Mutations in a minibinder against an archaeal helix-turn-helix transcriptional regulator

A phenylalanine projects from a helix in the middle of the binding site on the target, an archaeal helix-turn-helix transcriptional regulator. The binder set against it is a 66-residue minibinder with two helices. All structures and binding outcomes here are computed predictions, and none has been measured in an assay.

Target sequence: MALSHPSGPRTITRFQVGLGSDWKRGGCAAIIAFEVIGSELKLTVLHGLLSGPKRFNELRVATGMCQSSLAKTLKELEDSGIAERKVHLDRPVAVEYRLSPMGQGLFEMIRDLERWAARWVMEGRTREVTQ

Starting binder sequence: MSEEELEEETREFLVAMGLLLKEHSNAYSALVEGKISPKEARKRLKFLFNQMKKAVKRYKKRIAES

Co-folded model of the target and the binder:
């Protein structure tokens, strides 16, 4: 109860009510998103692809991962539909990795959760105690 | 578990996950910007992901008990 603001003009209460009776649904969605990511290495590679398509060595440098771990992680992300491998046949031949539409959607969901949590913490400090 | 208790547990879980994801993103950015070494980044990114795993496990247990 100390963290709840059930009524009044408090923005913290409005954010809580924004998830309202669907709180369980919101929690389940976050679990599903986390389980789809599945591992810390996958989350790390996801971050590496956020700035746009990258070649293998660019990802290796950006993520700090060894070659075998990166190769395995990229294959898993590709198999799950989160990342895409694109072969450019122009000279020279180049292979790039990018987030698929599914992968972009997953990342946007992550960013929304980050933003929401930040606002919740900030506005939680203004919760009405007197309700 | 009452609806109010479920809401509070879910809110705490979502806030924790959002903050941990932000910290993970911040650690990744520090790695890319050269502010921390790959070794230091690996430790921090792994630690933060493990904290997310703990949060998920705790929350799943709490809602299963309701």

That phenylalanine, target Phe34, is initially surrounded by Met17 from the binder's first helix and by Phe49, Met52, Lys53 and Val56 from its second. The first helix runs from target Trp23, past Trp116 and Leu113, to His47 and Thr63. Each mutant is made from, and compared with, the current lead, meaning the best binder design up to that point.

1. E7K in the binder is expected to lower affinity for the target. Glu7, on the first helix, lies against target Trp23 and hydrogen-bonds to it, whereas lysine finds no stable partner. Losing touch with the indole, or adding positive charge near the target's basic residues, may explain the decline. The starting design remains the current lead.

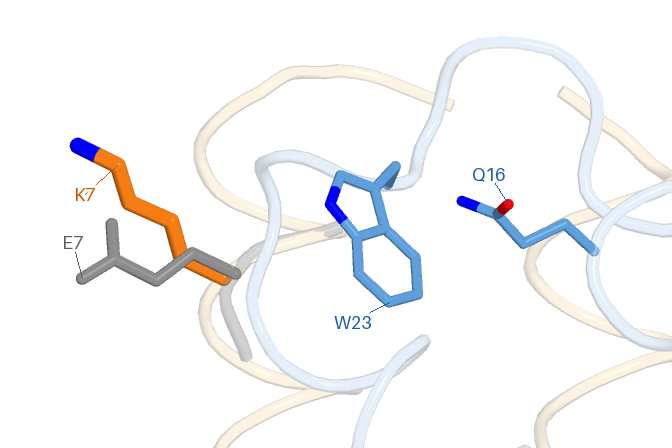
E7K near target Gln16 and Trp23, with the old side chain in gray, the new one in orange and target residues in blue. Only one of the repeated predictions is pictured each time, with dashes for its possible hydrogen bonds; the text goes by what most predictions agree on, which may be fewer bonds.

2. If the binder takes on L31R and R42E, its engagement with the target is predicted to be impaired. Binder position 31 trades packing against target Thr63 for a hydrogen bond to the backbone of target Val61, while position 42 loses a glancing contact with target Gly64 and Met65. Binder Glu7 also loses its hydrogen bond to target Trp23. Either mutation could be responsible, and neither is kept.

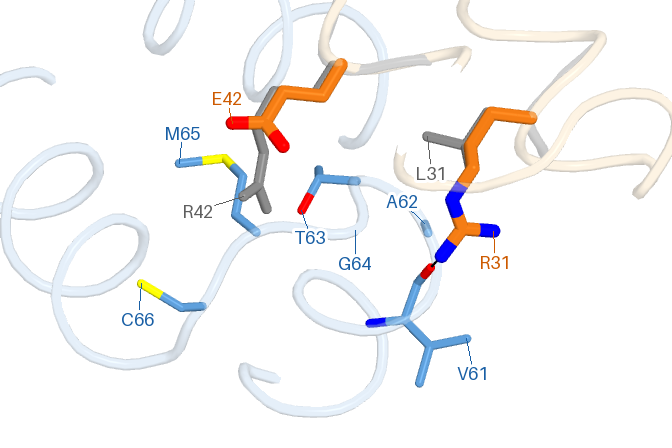
L31R and R42E beside the target segment from Val61 to Cys66.

3. For R42G, the prediction is a large affinity loss. Arg42, on the binder's second helix, only grazes target Gly64 and Met65, yet the mutant cannot be placed reliably on the target. Such faint contacts do not explain the result; glycine may instead destabilize the helix. Arg42 stays.

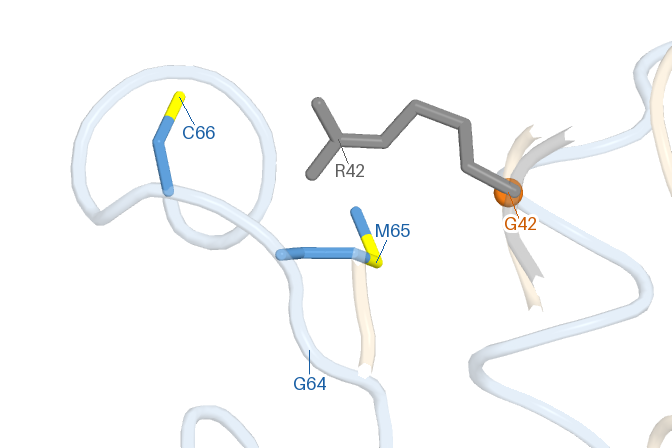
R42G laid onto the earlier design's pose, near target Gly64, Met65 and Cys66.

4. With H24L and F49S, modelled binding deteriorates sharply versus the current lead. Binder His24 rests on target Leu43 and hydrogen-bonds to His47, and binder Phe49 covers target Phe34, Ser39, Glu40 and Leu43. The mutant has no dependable bound arrangement and is dropped. Replacing a well-packed ring with serine is plausibly costly, but that effect cannot be separated from losing the histidine.

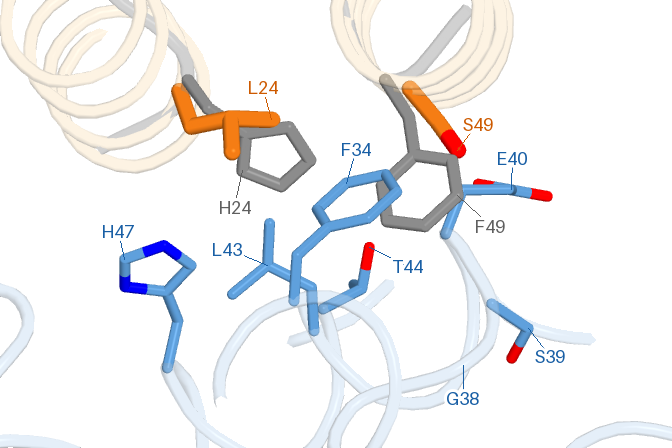
F49S and H24L laid onto the earlier design's pose, with target Phe34, Glu40, Leu43 and His47.

5. L21F is predicted to make the binder bind the target better. Leu21, midway along the first helix, touches target Ile110 and Glu114. Phenylalanine keeps these and also reaches target Ile37, Leu43 and Leu113, apparently filling a hydrophobic hollow more completely. Elsewhere, binder Met52 gains contact with target Leu43, and binder Tyr28 loses its hydrogen bond to the backbone of target Gly48. This mutant becomes the current lead.

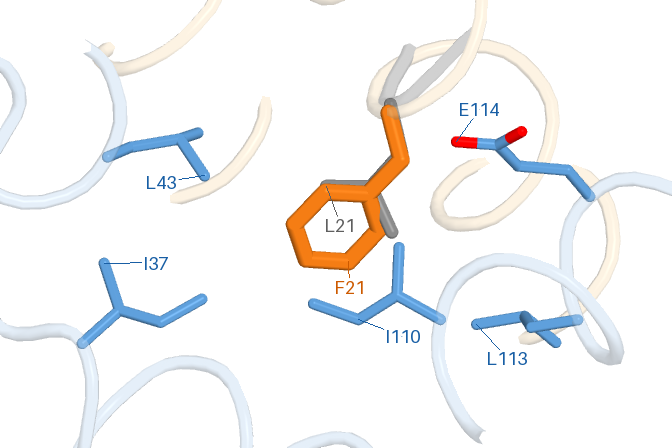
L21F among target Ile37, Leu43, Ile110, Leu113 and Glu114.

6. R11V and F21H together are expected to lower affinity greatly. In the current lead, Arg11 lies along target Trp116 and Trp120 while binder Phe21 occupies the hollow; the mutant yields no trustworthy complex. A polar imidazole probably suits that greasy site poorly, although valine, a weak helix former, may contribute. Both mutations are discarded.

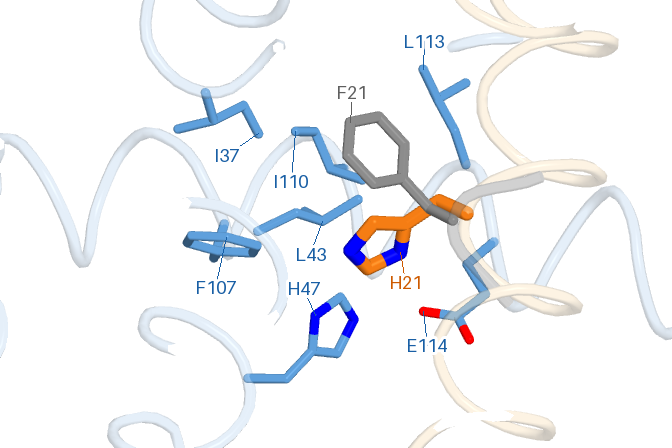
F21H with target Ile37, Leu43, Ile110 and Leu113.

7. If the binder takes on K46R and K60R, both on its second helix, predicted engagement is preserved. Position 46 still only brushes target Glu40, and Arg60 reproduces the lysine's packing against target Ile31 and its salt bridge to Glu35. Either long, positive side chain seems to serve, and the current lead is unchanged.

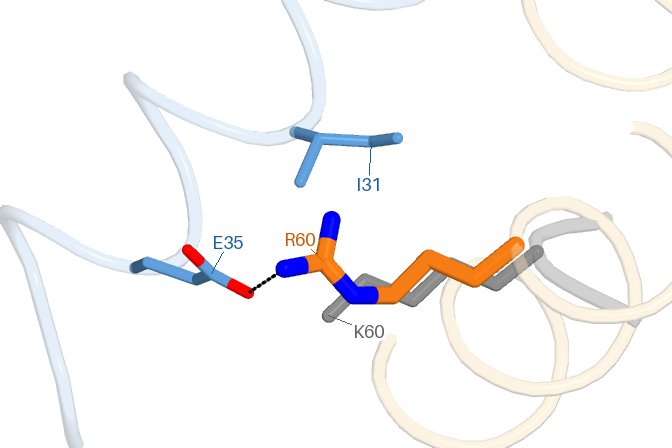
K60R beside target Ile31 and Glu35.

8. For F13L with M17W, the computed result is a large affinity loss. On the binder's first helix, Leu13 retains target Ala30 and Ile31 but not Gly27, while Trp17 extends beyond target Phe34 to Ala30, Ile37, Ile110 and Leu113. Binder Phe21 and His24 gain contacts with target His47 and Thr44, respectively, but binder Leu14 leaves target Gly26 and binder Leu19 leaves target Ala117 and Val121. The indole may wedge the helix out of position, though neither mutation is tested alone. The pair is dropped.

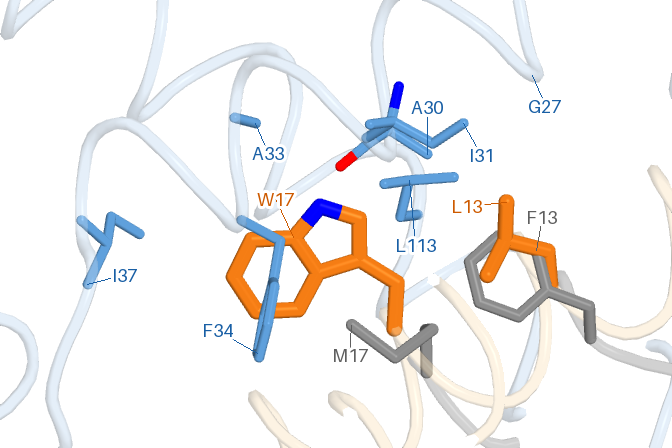
M17W and F13L against target Gly27, Ala30, Ile31, Phe34, Ile37 and Leu113.

9. With G18Y, predicted binding deteriorates versus the current lead. Binder Gly18 lies close to target Leu113, Glu114 and Ala117 with little direct contact. Tyrosine reaches target Glu114, Ala117 and Met122, and binder Val15 gains target Val121. However, binder Arg11 loses target Trp120, and binder Leu19 loses target Ala117 and Val121. Bulk here may disturb the close approach of the helices, and glycine is retained.

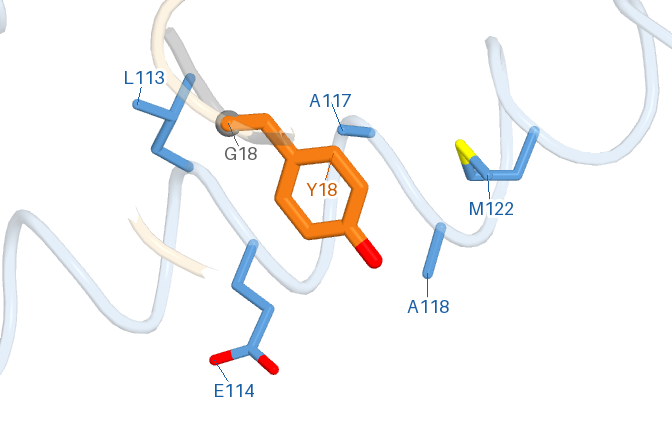
G18Y facing target Leu113, Glu114, Ala117 and Met122.

10. L14F is expected to make the binder bind worse. Leu14, on the first helix, fits between target Gly26, Leu113 and Trp116. Phenylalanine keeps the latter two but loses Gly26, suggesting that a flat ring matches this recess less well than a branched aliphatic chain. The mutation is not kept.

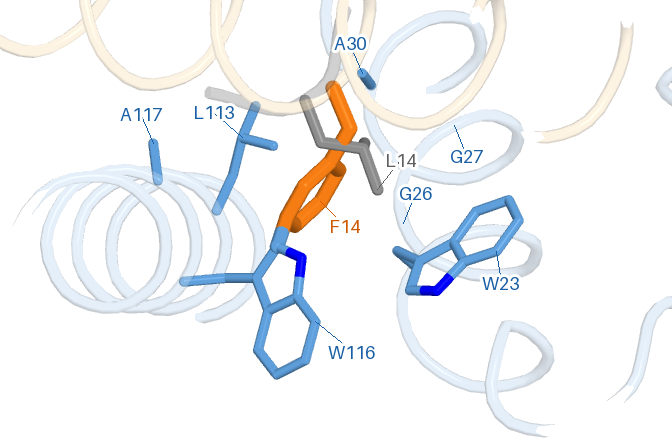
L14F among target Trp23, Gly26, Leu113 and Trp116.

11. G18I in the binder is expected to lower affinity severely. Isoleucine presses on target Leu113, Glu114 and Ala117, which glycine merely skirts, and binder Tyr28 regains its hydrogen bond to the target Gly48 backbone. As with tyrosine, binder Arg11 and Leu19 part from target Trp120 and Ala117, respectively. Isoleucine may fare worse than the larger tyrosine because it branches next to the backbone, where its bulk cannot swing aside. Gly18 stays.

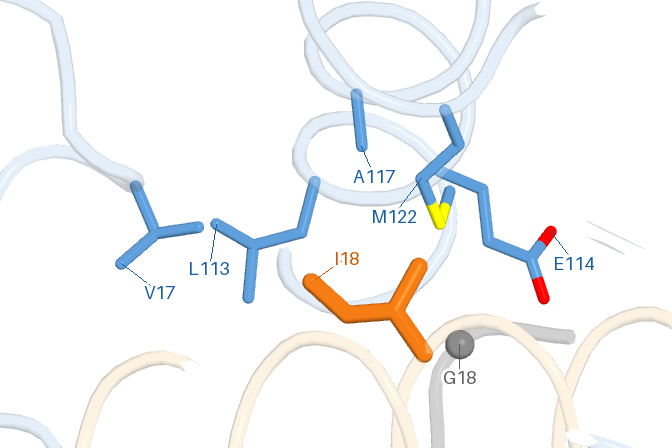
G18I facing target Leu113, Glu114 and Ala117.

12. If the binder takes on F49W, its engagement is predicted to be enhanced. Phe49, on the second helix, covers target Phe34, the Gly38–Ser39 loop, Glu40 and Leu43. Tryptophan keeps all of these and adds target Ile37, although binder Met52 loses target Leu43. The broader ring appears to cover this turn between target helices more fully. F49W joins L21F in the current lead.

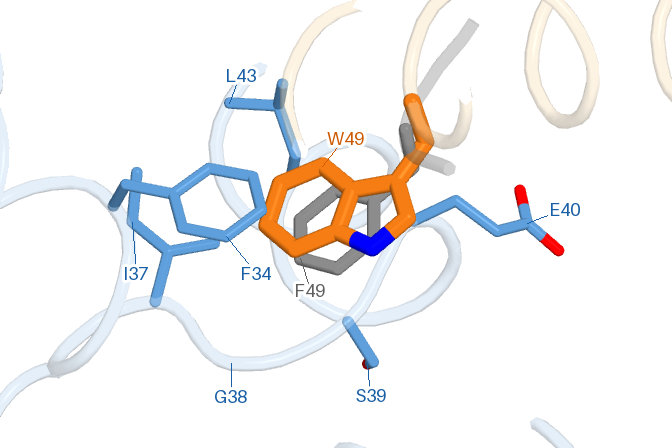
F49W over target Phe34, Ile37, Gly38, Ser39, Glu40 and Leu43.

13. For R11I with W49Y, the prediction is an affinity loss. Binder Ile11 keeps target Trp120 but loses Trp116. Binder Tyr49 hydrogen-bonds to the backbone of target Gly38 and Ser39 but gives up Ile37 and Leu43, the latter regained by binder Met52. The new polar bonds may not repay the lost nonpolar packing, though position 11 could share the cost. Neither mutation is carried forward.

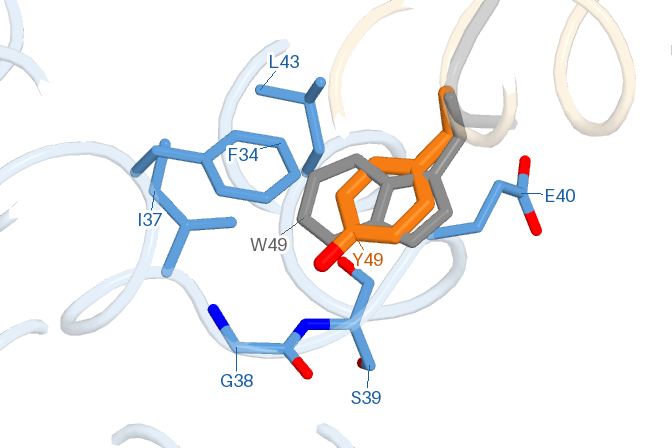
W49Y beside target Phe34, Ile37, Gly38, Ser39 and Leu43.

14. With R11E and H24F, modelled binding improves over the current lead. Binder position 11 moves from target Trp116 and Trp120 to Thr13, near target Arg10 and Arg14, where removing a positive charge could help. Binder Phe24 gives up the histidine's hydrogen bond but spreads across target Glu40, Leu43, Thr44 and His47, and binder Ser25 now hydrogen-bonds to that His47. The gain belongs to the pair, and both enter the current lead.

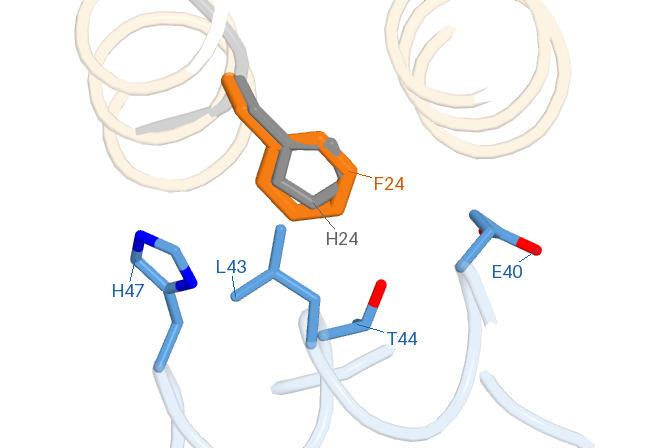
H24F against target Glu40, Leu43, Thr44 and His47.

15. E11I is predicted to make the binder bind much as before. The side chain exchanges target Thr13 for Trp120, and binder Leu19 loses target Val121. Negative charge at position 11 therefore seems dispensable, which hints, without proof, that binder Phe24 matters more to the preceding gain. The current lead keeps Glu11.

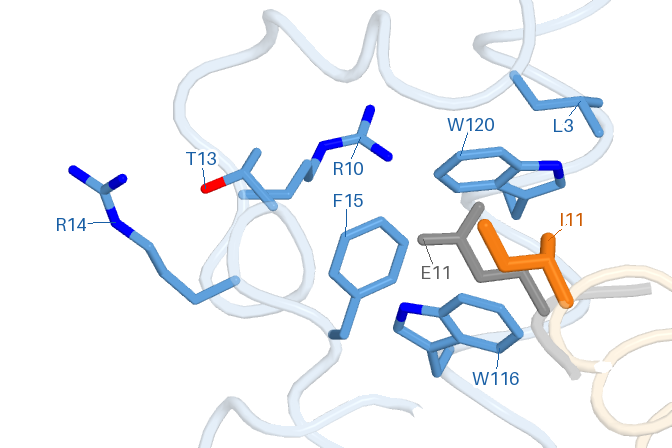
E11I near target Arg10, Thr13, Arg14, Trp116 and Trp120.

16. E7V and P38S are expected to leave affinity essentially intact. Binder Val7 still lies against target Trp23 but lacks the salt bridge that Glu7 now makes with target Arg14, and binder Glu3 loses its bridge to target Lys24. On the second helix, Ser38 only skims target Gly64, on which proline rests. These salt bridges appear to add little, and valine, unlike the earlier lysine, preserves the Trp23 contact. Neither mutation is adopted.

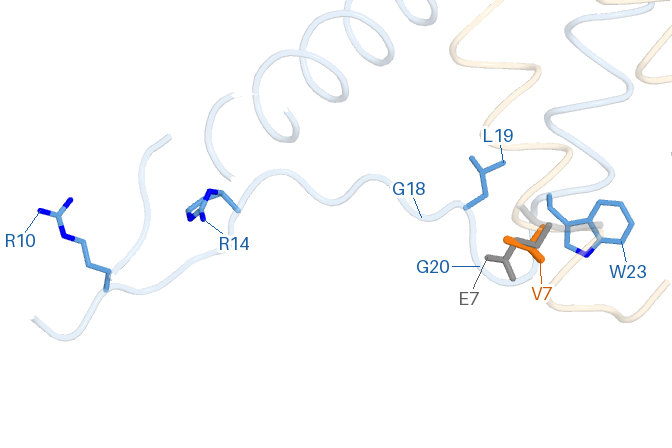
E7V near target Arg10, Arg14 and Trp23.

17. If the binder takes on G18A, its computed engagement is preserved. The added methyl meets target Leu113, while binder Phe21 loses that residue and binder Leu19 loses target Ala117. Because the Leu19 contact also disappears with tyrosine and isoleucine, their bulk is a likelier cause of their decline than that loss alone. The current lead retains glycine.

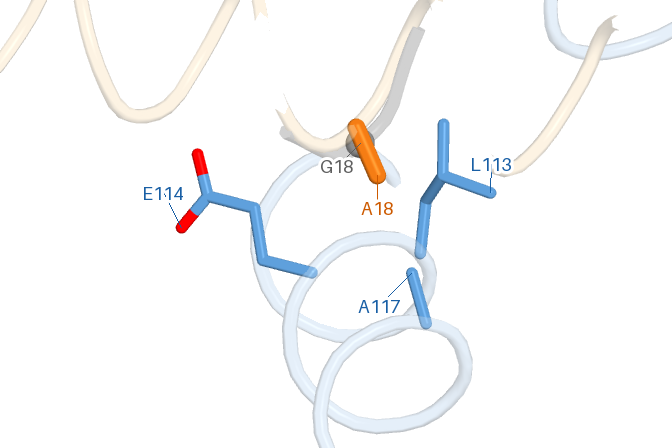
G18A facing target Leu113, Glu114 and Ala117.

18. For L14M with M52Q, the prediction is a large affinity loss. Binder Leu14 occupies the recess at target Gly26, Leu113 and Trp116, and binder Met52 leans on target Phe34. No reliable complex emerges for the mutant. A more flexible chain in the recess, a polar amide against the ring, or both could be responsible, and the pair is dropped.

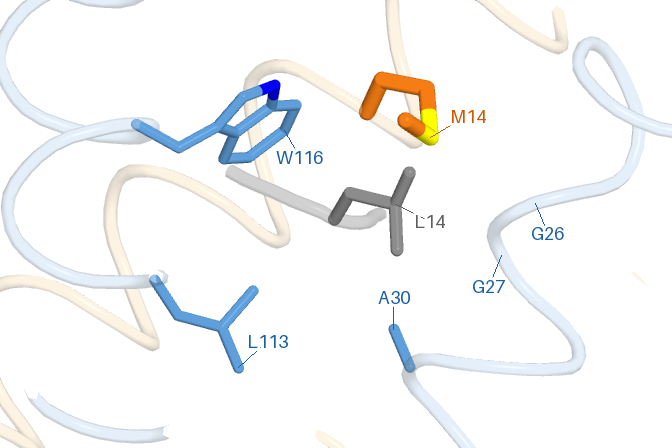
L14M among target Gly26, Ala30, Leu113 and Trp116.

19. With L14W, predicted binding deteriorates steeply versus the current lead. The mutant cannot be positioned with confidence, so there are no new contacts to compare with leucine's. Given the milder decline with phenylalanine, the recess between target Gly26, Leu113 and Trp116 is probably too tight for aromatic rings. Leu14 stays in the binder.

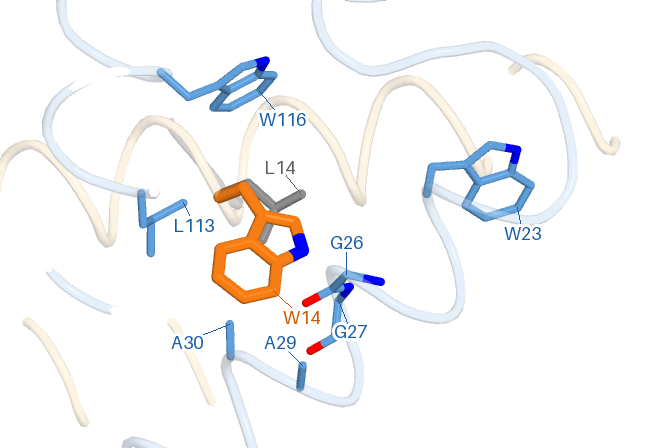
L14W laid onto the earlier design's pose, with target Trp23, Gly26, Leu113 and Trp116.

The best design overall is mutant 14, which carries R11E, L21F, H24F and F49W. It is predicted to bind far better than the starting design, and its interface is modelled with confidence.

Final binder sequence: MSEEELEEETEEFLVAMGLLFKEFSNAYSALVEGKISPKEARKRLKFLWNQMKKAVKRYKKRIAES

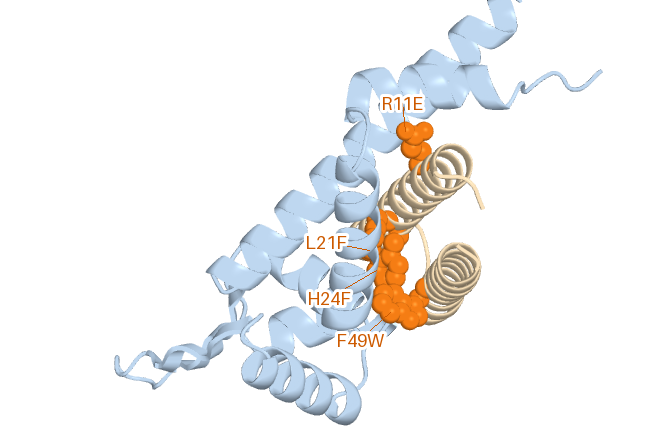
The whole final complex, with the target in pale blue, the binder in pale orange and side chains that differ from the start as orange spheres.

The predictions favor a largely hydrophobic interface with side chains sized to each site. Aromatic rings suit binder position 21, where phenylalanine meets target Leu43, Ile110 and Leu113, and position 49, where tryptophan covers target Phe34 and the adjoining loop. Phenylalanine at binder position 24, over target Thr44 and His47, is probably favored too, although it is tested only alongside R11E. Binder position 14 does best with leucine, and position 18 with glycine or alanine. The best design also keeps Met17 and Met52 against target Phe34.

The edges are more permissive. Lysine or arginine at binder position 60 pairs with target Glu35, position 11 accepts glutamate or isoleucine, and position 7 accepts glutamate or valine against target Trp23. In the binder, the predictions disfavor lysine at 7, aromatic rings at 14, bulk at 18 and glycine at 42. On the weaker evidence of paired mutations, they also disfavor tryptophan at 17 and more polar replacements at 21, 49 and 52.